# Shaping a minibinder against glutathione peroxidase

A tryptophan, with its broad aromatic ring, sits in a loop of the target, a glutathione peroxidase from Bacteroidota. A 93-residue minibinder is modelled against the surface around it. All structures and outcomes here are computed predictions, and none comes from an experiment.

Target sequence: MKNVLTLVLVALCTFVLQGQTSDNTIYSFKVRDLYGKVFDFASLKGKKVMIVNTASKCGLTPQYKSLEALYQKYKDKDFVIIGFPSNSFEQELSNEAQVAQFCQANYGVTFPMMEIITVKGEKMHPLYQFLTQKKLNMVTDSQVQWNFQKYLIGKNGMLEKVIPPKTLPDTPEILQWIEK

Starting binder: ERERRRRAKRRVREKGNMPTFKEFKELLKKHGFDLSGFTEEELKKFYSAYALFMLDDDEDEDEYMTRSLKKAGLSDEKIEAAKKTVKKILDSL

The predicted pose of the binder on its target:
């Protein structure tokens, strides 16, 4: 009797933590970076965040240059870019080590880059389930349309804007949003 | 015609109907495209050209696909087959 109740309580707590972002923010997520180290999204509290899904072999891959320039300009002003490489559109390299070398060698990327994830379809990573589903983010539904789609996250960890793949990360709209 | 295609492309984007690579291959077959004439790498290049074209309201289909697939190294014969099928897809939207 007591053992069954304890297992049920543990299962319920585990299930709630897995399936809920109870404060409608990004802060409950933990993701491994390209080097296997855990990145705790709670560390982003008080910062504006641009989340972007990336690829190394895409016609939009030159956007890494604009992303790095943007990051360098604002990294000391409560702003961070988080990159999520993805093979969901069949244009990424095979593993995290290759992605890390590509980003450094070709674009000198210094903003945090996470492990390769799925951003579209049945096996979508939980963070992208949050970003794309209004029932989770309480703002809007979306789907990732292609590589280099941006999600703009306010200082309170809530989704504010979805930016299409072909929109450069340093447009006046985005600059004004960062500086607001 | 150009305006109809612009609206069709916008609907695909807004409803989240941009295909995965697997769905794109099925879409090609549905419109009579013979996949066996193309390598997997050529199909991925075709997929990328199609997706980027669908993201852009103002691109001319014929000009964009020719330019993009020639840059990708496809033969003129393969480019013409690809363009014919994309036209069928757009007309079905």
């Amino acid at each position: 009797m007591k053992n069954v109740l304890t297992l049920v309580l543990v299962a319920l707590c585990t299930f709630v933590l897995q399936g809920q972002t109870s404060d409608n923010t990004i802060y409950s997520f933990k993701v491994r970076d390209l080097y296997g180290k855990v990145f705790d999204f709670a560390s982003l509290k008080g910062k504006k965040v641009m989340i972007v899904n990336t690829a190394s072999k895409c016609g939009l891959t030159p956007q890494y240059k604009s992303l790095e320039a943007l990051y360098q300009k604002y990294k000391d002003k409560d702003f961070v870019i988080i990159g999520f490489p993805s093979n969901s559109f069949e244009q990424e390299l095979s593993n995290e080590a290759q992605v890390a070398q590509f980003c450094q060698a070709n674009y000198g990327v210094t903003f945090p880059m996470m492990e390769i994830i799925t951003v579209k379809g049945e096996k979508m990573h939980p963070l992208y389930q949050f970003l794309t589903q209004k029932k989770l983010n309480m703002v809007t539904d979306s789907q990732v349309q292609w590589n280099f789609q941006k999600y703009l996250i306010g200082k309170n960890g809530m989704l504010e804007k979805v930016i299409p793949p072909k929109t450069l990360p340093d447009t006046p709209e985005i600059l004004q949003w960062i500086e607001k | 015609e150009r305006e109809r295609r612009r609206r069709a492309k916008r609907r695909v984007r807004e409803k989240g109907n941009m295909p995965t690579f697997k769905e794109f291959k099925e879409l090609l077959k549905k419109h009579g495209f013979d996949l066996s004439g193309f390598t997997e790498e050529e199909l991925k290049k075709f997929y990328s050209a199609y997706a980027l074209f669908m993201l852009d309201d103002d691109e001319d289909e014929d000009e964009y696909m020719t330019r993009s697939l020639k840059k990708a190294g496809l033969s003129d014969e393969k480019i013409e087959a690809a363009k014919k099928t994309v036209k069928k897809i757009l007309d079905s939207l």

At the start, Y47, A51, L52 and L55 of binder helix 3 surround that tryptophan, target W146. Binder K44 and D56 form salt bridges with target E90 and K166, respectively.

## Y47R

Would Y47R tighten or loosen the grip on the target? Loosen it greatly, the prediction says. In helix 3, Y47 lies against target F89 and W146, whereas the arginine mutant cannot be placed reliably. A flexible, charged side chain is probably a poor substitute for a ring between aromatic neighbours.

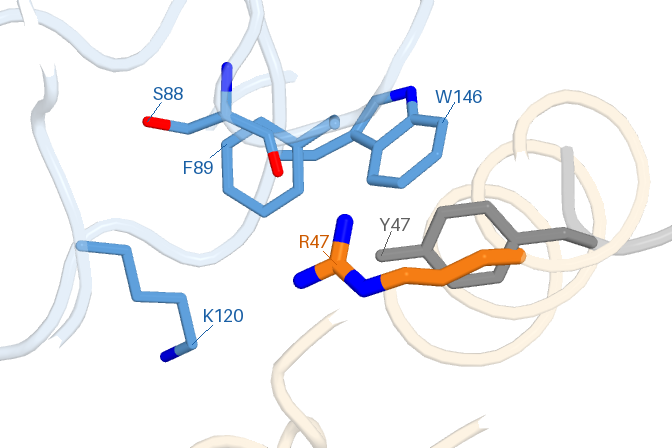
Y47R laid onto the earlier pose, with the old side chain gray, the new one orange, and target S88, F89, K120 and W146 blue. Each close-up shows one of several predicted models, with close polar atoms joined by dashes; the text follows the consensus of the predictions, so the two can differ.

## A51G

Say we engineer A51G into the binder: gain, loss, or no real change in binding? A predicted gain, and this mutant becomes the running best. The alanine methyl in helix 3 presses on target W146, while glycine only grazes it. Glycine usually costs helix stability, so the benefit may come from giving the tryptophan room.

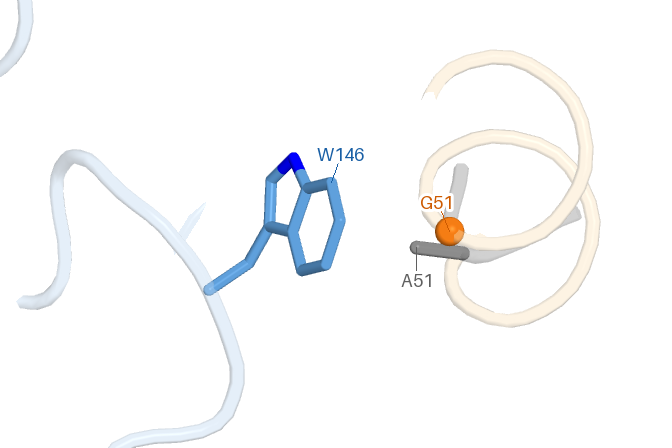
A51G beside target W146.

## L52E

Does L52E gain or lose affinity compared with the running best? Neither; predicted affinity is about the same, and leucine stays. L52 in helix 3 rests on target L60. Glutamate instead hydrogen-bonds to the target's G59 backbone and Q91 and leans on W146, which may offset the lost hydrophobic contact.

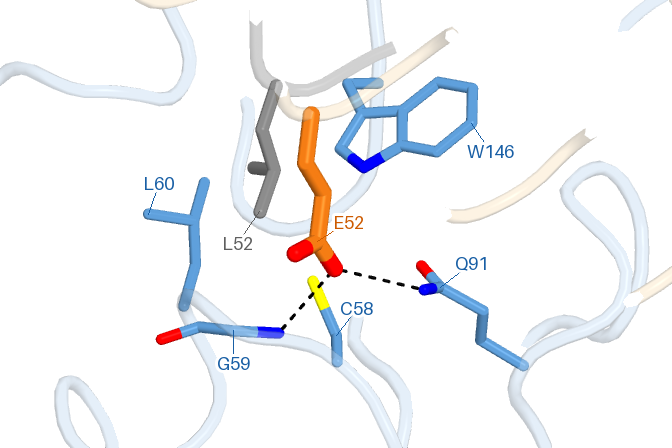
L52E among target C58, G59, L60, Q91 and W146.

## L52S

Would L52S strengthen or weaken the binder's hold? Weaken it, in the model. Serine gives up leucine's contact with target L60 and scarcely reaches Q91 and W146. It seems too short to make up for the loss as glutamate does.

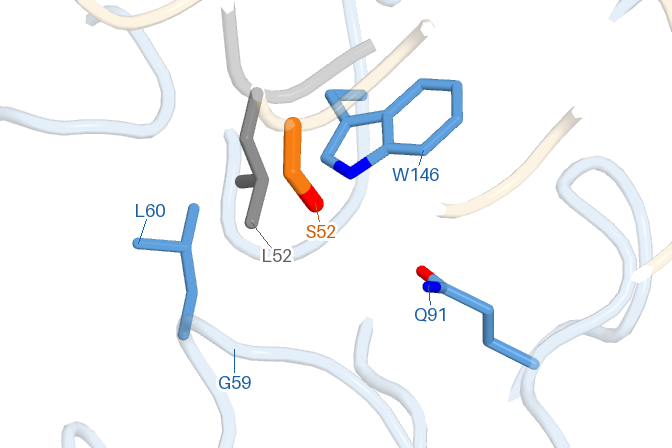
L52S with target G59, L60, Q91 and W146.

## K44R

Suppose the binder carries K44R: gain, loss, or little change? A computed gain, so K44R joins A51G in the running best. This helix 3 position trades a salt bridge with target E90 for a hydrogen bond to its backbone. Binder T20 now touches and hydrogen-bonds to E90, binder M18 moves from target Q145 to W146, and binder S48 loses its bond to target Q91. The benefit may lie in this wider rearrangement.

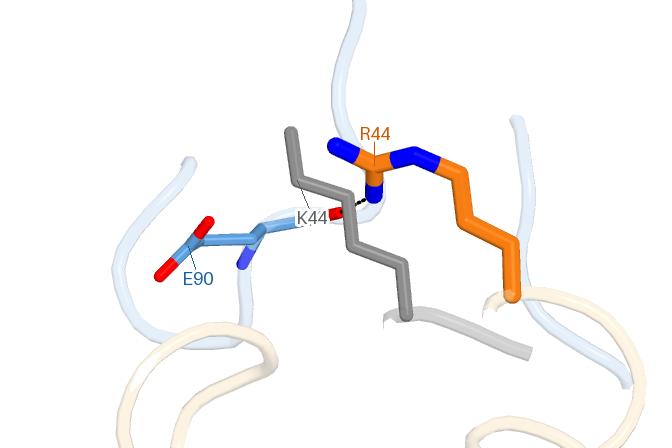
K44R beside target E90.

## G51V

Does affinity rise or fall with G51V? It is predicted to fall sharply. Valine restores close contact with target W146, and binder R13 and L55 pick up target Q145. However, binder M18 leaves W146 and binder T20 leaves target E90. With glycine ahead of both alanine and valine, bulk here probably keeps the binder from settling.

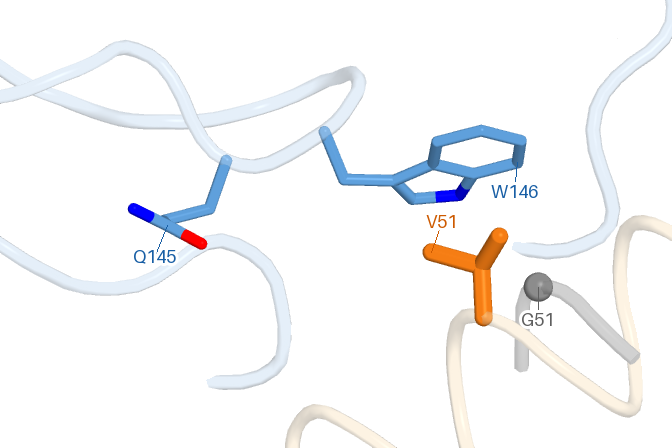
G51V with target Q145 and W146.

## L55W

Would L55W tighten or loosen the grip? Loosen it severely, by prediction. L55 in helix 3 nestles against target W146, P165 and K166, but with tryptophan no dependable binding arrangement emerges. The double ring is likely too large for the space leucine fills.

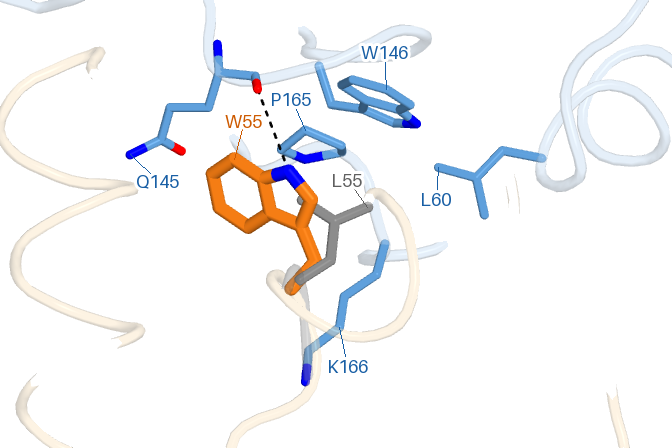
L55W with target L60, Q145, W146, P165 and K166.

## S48T

Say we introduce S48T: gain, loss, or no real change? No real change is expected, and serine stays. Both side chains only brush target G59 and Q91 from helix 3. Threonine also skims target K57, and binder L55 gains contact with target L60, apparently to little effect.

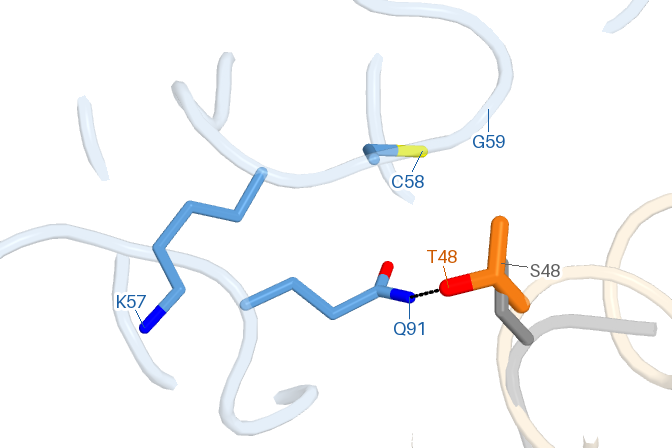
S48T near target K57, C58, G59 and Q91.

## P19K

Does P19K gain or lose affinity against the running best? It loses a great deal of predicted affinity. Either residue at this loop position hardly meets target F89 and W146, and binder M18 adds a contact with target Q145. The contacts do not explain the loss; proline's rigid ring may hold the loop in shape.

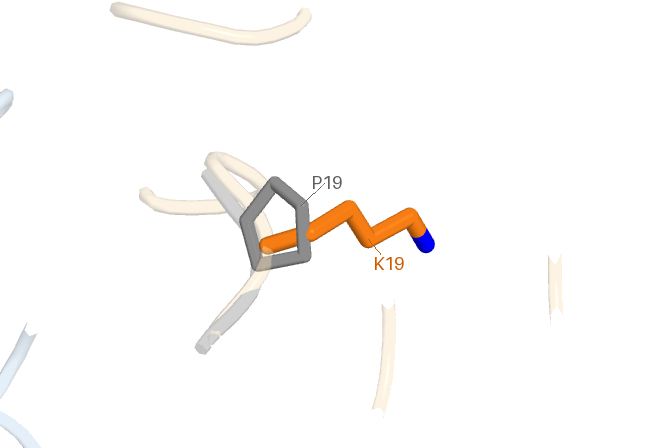
P19K, with no target residue close enough to be drawn.

## Y47W

Would Y47W make the hold firmer or weaker? Much weaker, as modelled. Tyrosine in the running best hydrogen-bonds to the target's F89 backbone and lies against Q91 and W146. Tryptophan touches all three and E90 but loses that bond. Binder T20 also loses its hydrogen bond to target E90, and binder F21 its packing there. Taken with Y47R, this suggests that tyrosine's particular size and hydroxyl suit the site.

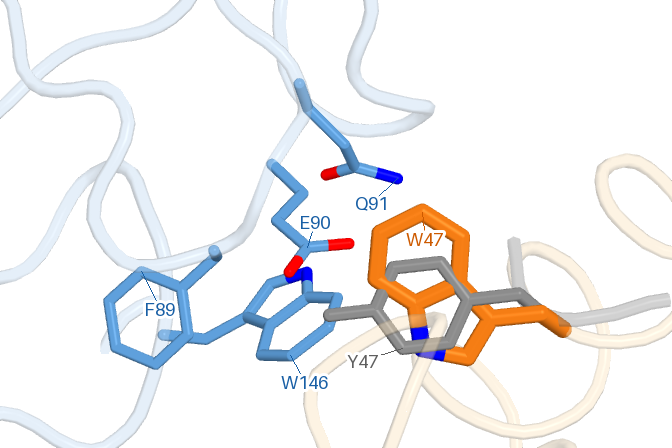
Y47W among target F89, E90, Q91 and W146.

## R44N

Suppose we build in R44N: does binding gain, lose, or stay level? It loses, in the prediction. Asparagine keeps the bond to the target's E90 backbone, and binder S48 regains target Q91. Yet binder T20 lets go of E90, and binder Y47 loses its bond to target F89. Arginine's long side chain may support these neighbouring contacts better.

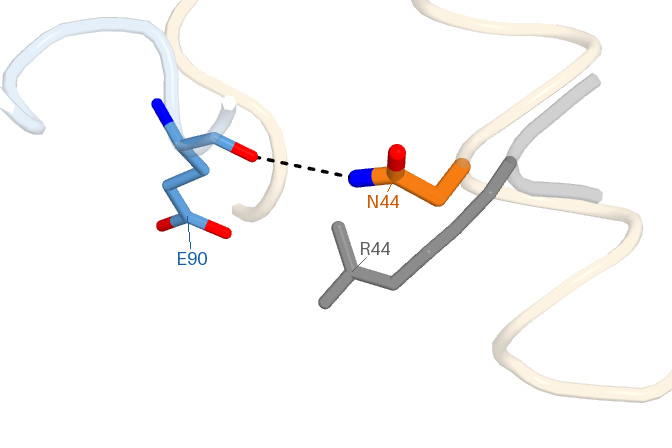
R44N beside target E90.

## M18F

Does the M18F mutant gain or lose affinity? Computed affinity drops steeply. This loop residue keeps its backbone bond to target K120 and its contact with W146, and adds Q145. Binder R44 gains a salt bridge with target E90 and binder S48 a bond to target Q91, but binder T20 parts from E90 and binder Y47 loses its bond to target F89. A rigid ring may displace neighbours that flexible methionine accommodates.

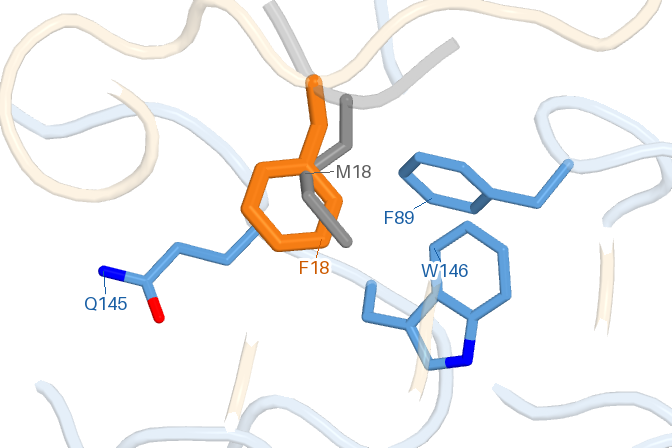
M18F with target F89, Q145 and W146.

## L52M

Would L52M tighten or loosen the grip? Loosen it, the model indicates. Methionine rests on target G59 and L60, just as leucine now does, but binder T20 loses its hydrogen bond to target E90. Local contacts offer no explanation, though a more flexible chain without glutamate's polar bonds may seat helix 3 less well.

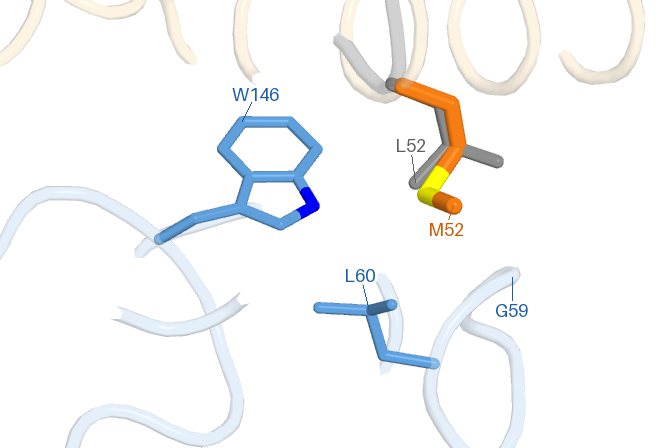
L52M with target G59, L60 and W146.

## T20S

Say we put T20S into the binder: gain, loss, or no real change? A predicted gain, and T20S joins A51G and K44R in the running best. Both loop residues touch and hydrogen-bond to target E90, while binder L52 loses contact with target G59. This leaves the gain unexplained; shedding a methyl may let the hydroxyl sit more comfortably.

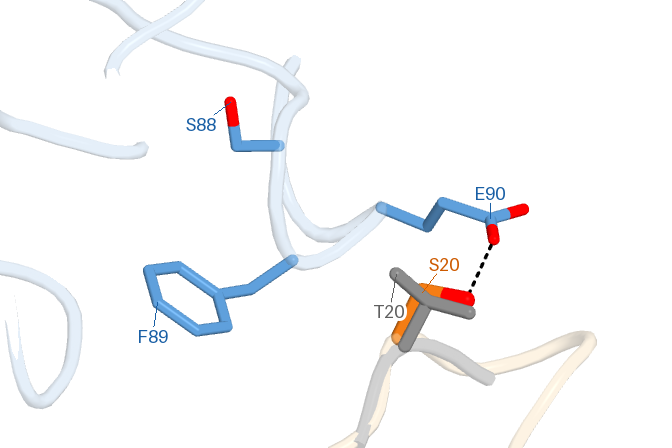
T20S near target S88, F89 and E90.

## F21L

Is affinity higher or lower with F21L? Lower, as computed. F21 in helix 2 lies against target E90 and bonds to it through the binder backbone. Leucine keeps the contact but loses the bond, and binder R44 comes close to target K57, another positive charge. The ring may help position this helix.

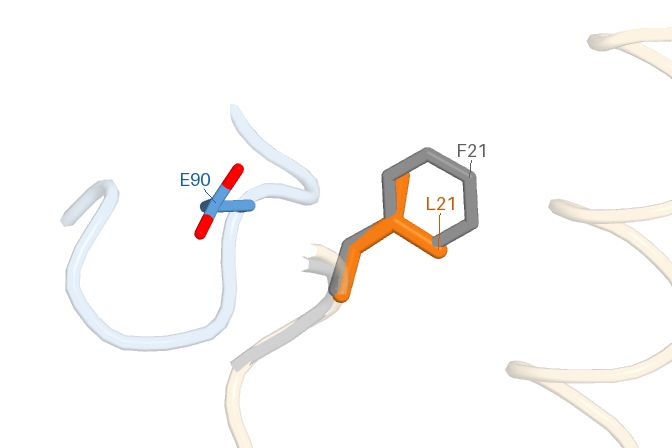
F21L beside target E90.

## E14N

Would E14N strengthen or weaken the hold? It is expected to weaken it. E14 in helix 1 only skims target Q143 and Q145. Asparagine hydrogen-bonds to Q145, and binder M18 gains contact there too. These additions do not account for the loss, and they show that an extra hydrogen bond need not improve a design.

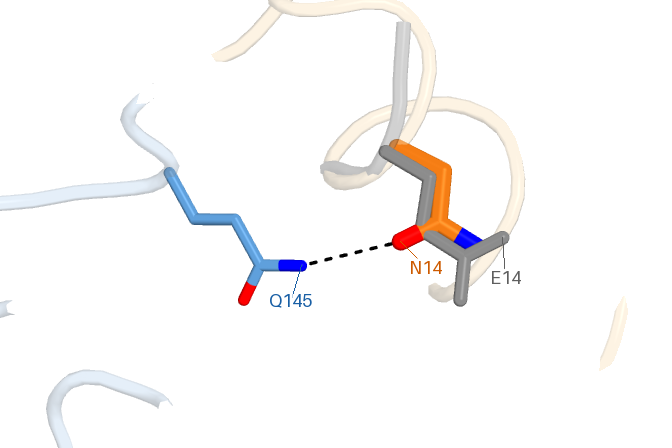
E14N beside target Q145.

## K15N

Suppose we make K15N: gain, loss, or much the same? Predicted binding is much the same, and lysine stays. Either side chain in helix 1 barely reaches target Q143, and binder L52 regains contact with target G59. The position appears peripheral.

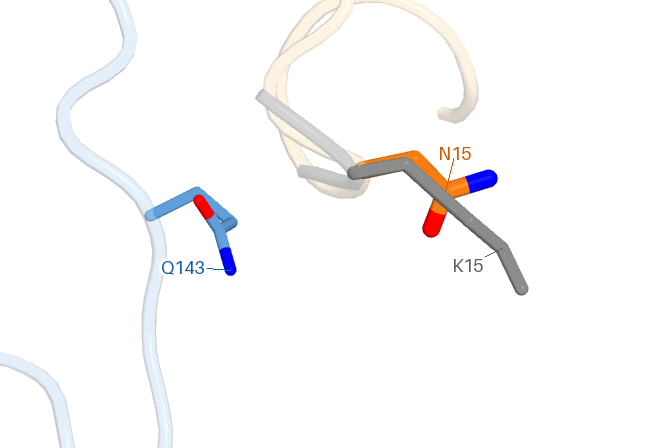
K15N near target Q143.

## What does this target want from a binder?

The best design carries A51G, K44R and T20S. It is predicted to bind far better than the start, with a confidently modelled interface.

Final binder: ERERRRRAKRRVREKGNMPSFKEFKELLKKHGFDLSGFTEEELRKFYSAYGLFMLDDDEDEDEYMTRSLKKAGLSDEKIEAAKKTVKKILDSL

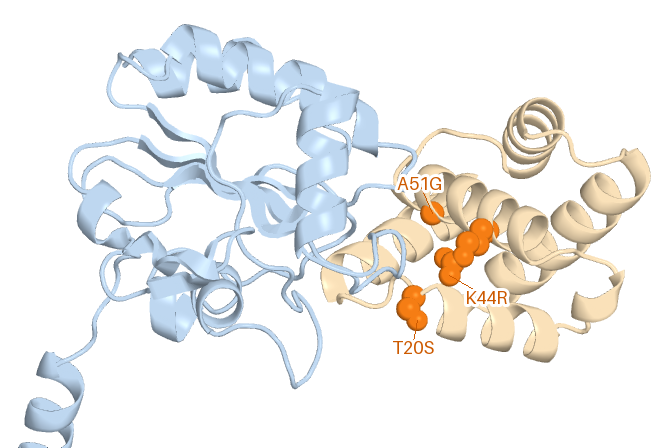
The final complex, with the target pale blue, the binder pale orange, and side chains that differ from the start as orange spheres.

Around target W146, the predictions favor a close fit without crowding: flexible methionine at binder position 18, leucine at 55, glycine at 51, and tyrosine at 47, which also bonds to the target's F89 backbone. Leucine at binder position 52 covers target L60, although glutamate does about as well through other contacts.

At target E90, they favor a hydrogen-bond network from binder S20, R44 and the backbones of F21 and K22, with proline kept at 19 and phenylalanine at 21. The backbones of binder G16 and M18 bond to target K120, and binder D56 pairs with target K166, a salt bridge that no mutant tests directly.

The predictions argue against added bulk at binder positions 18, 47, 51 and 55, arginine at 47, asparagine at 14 or 44, and serine or methionine at 52. They also disfavor new contacts that come at the expense of the network around target E90.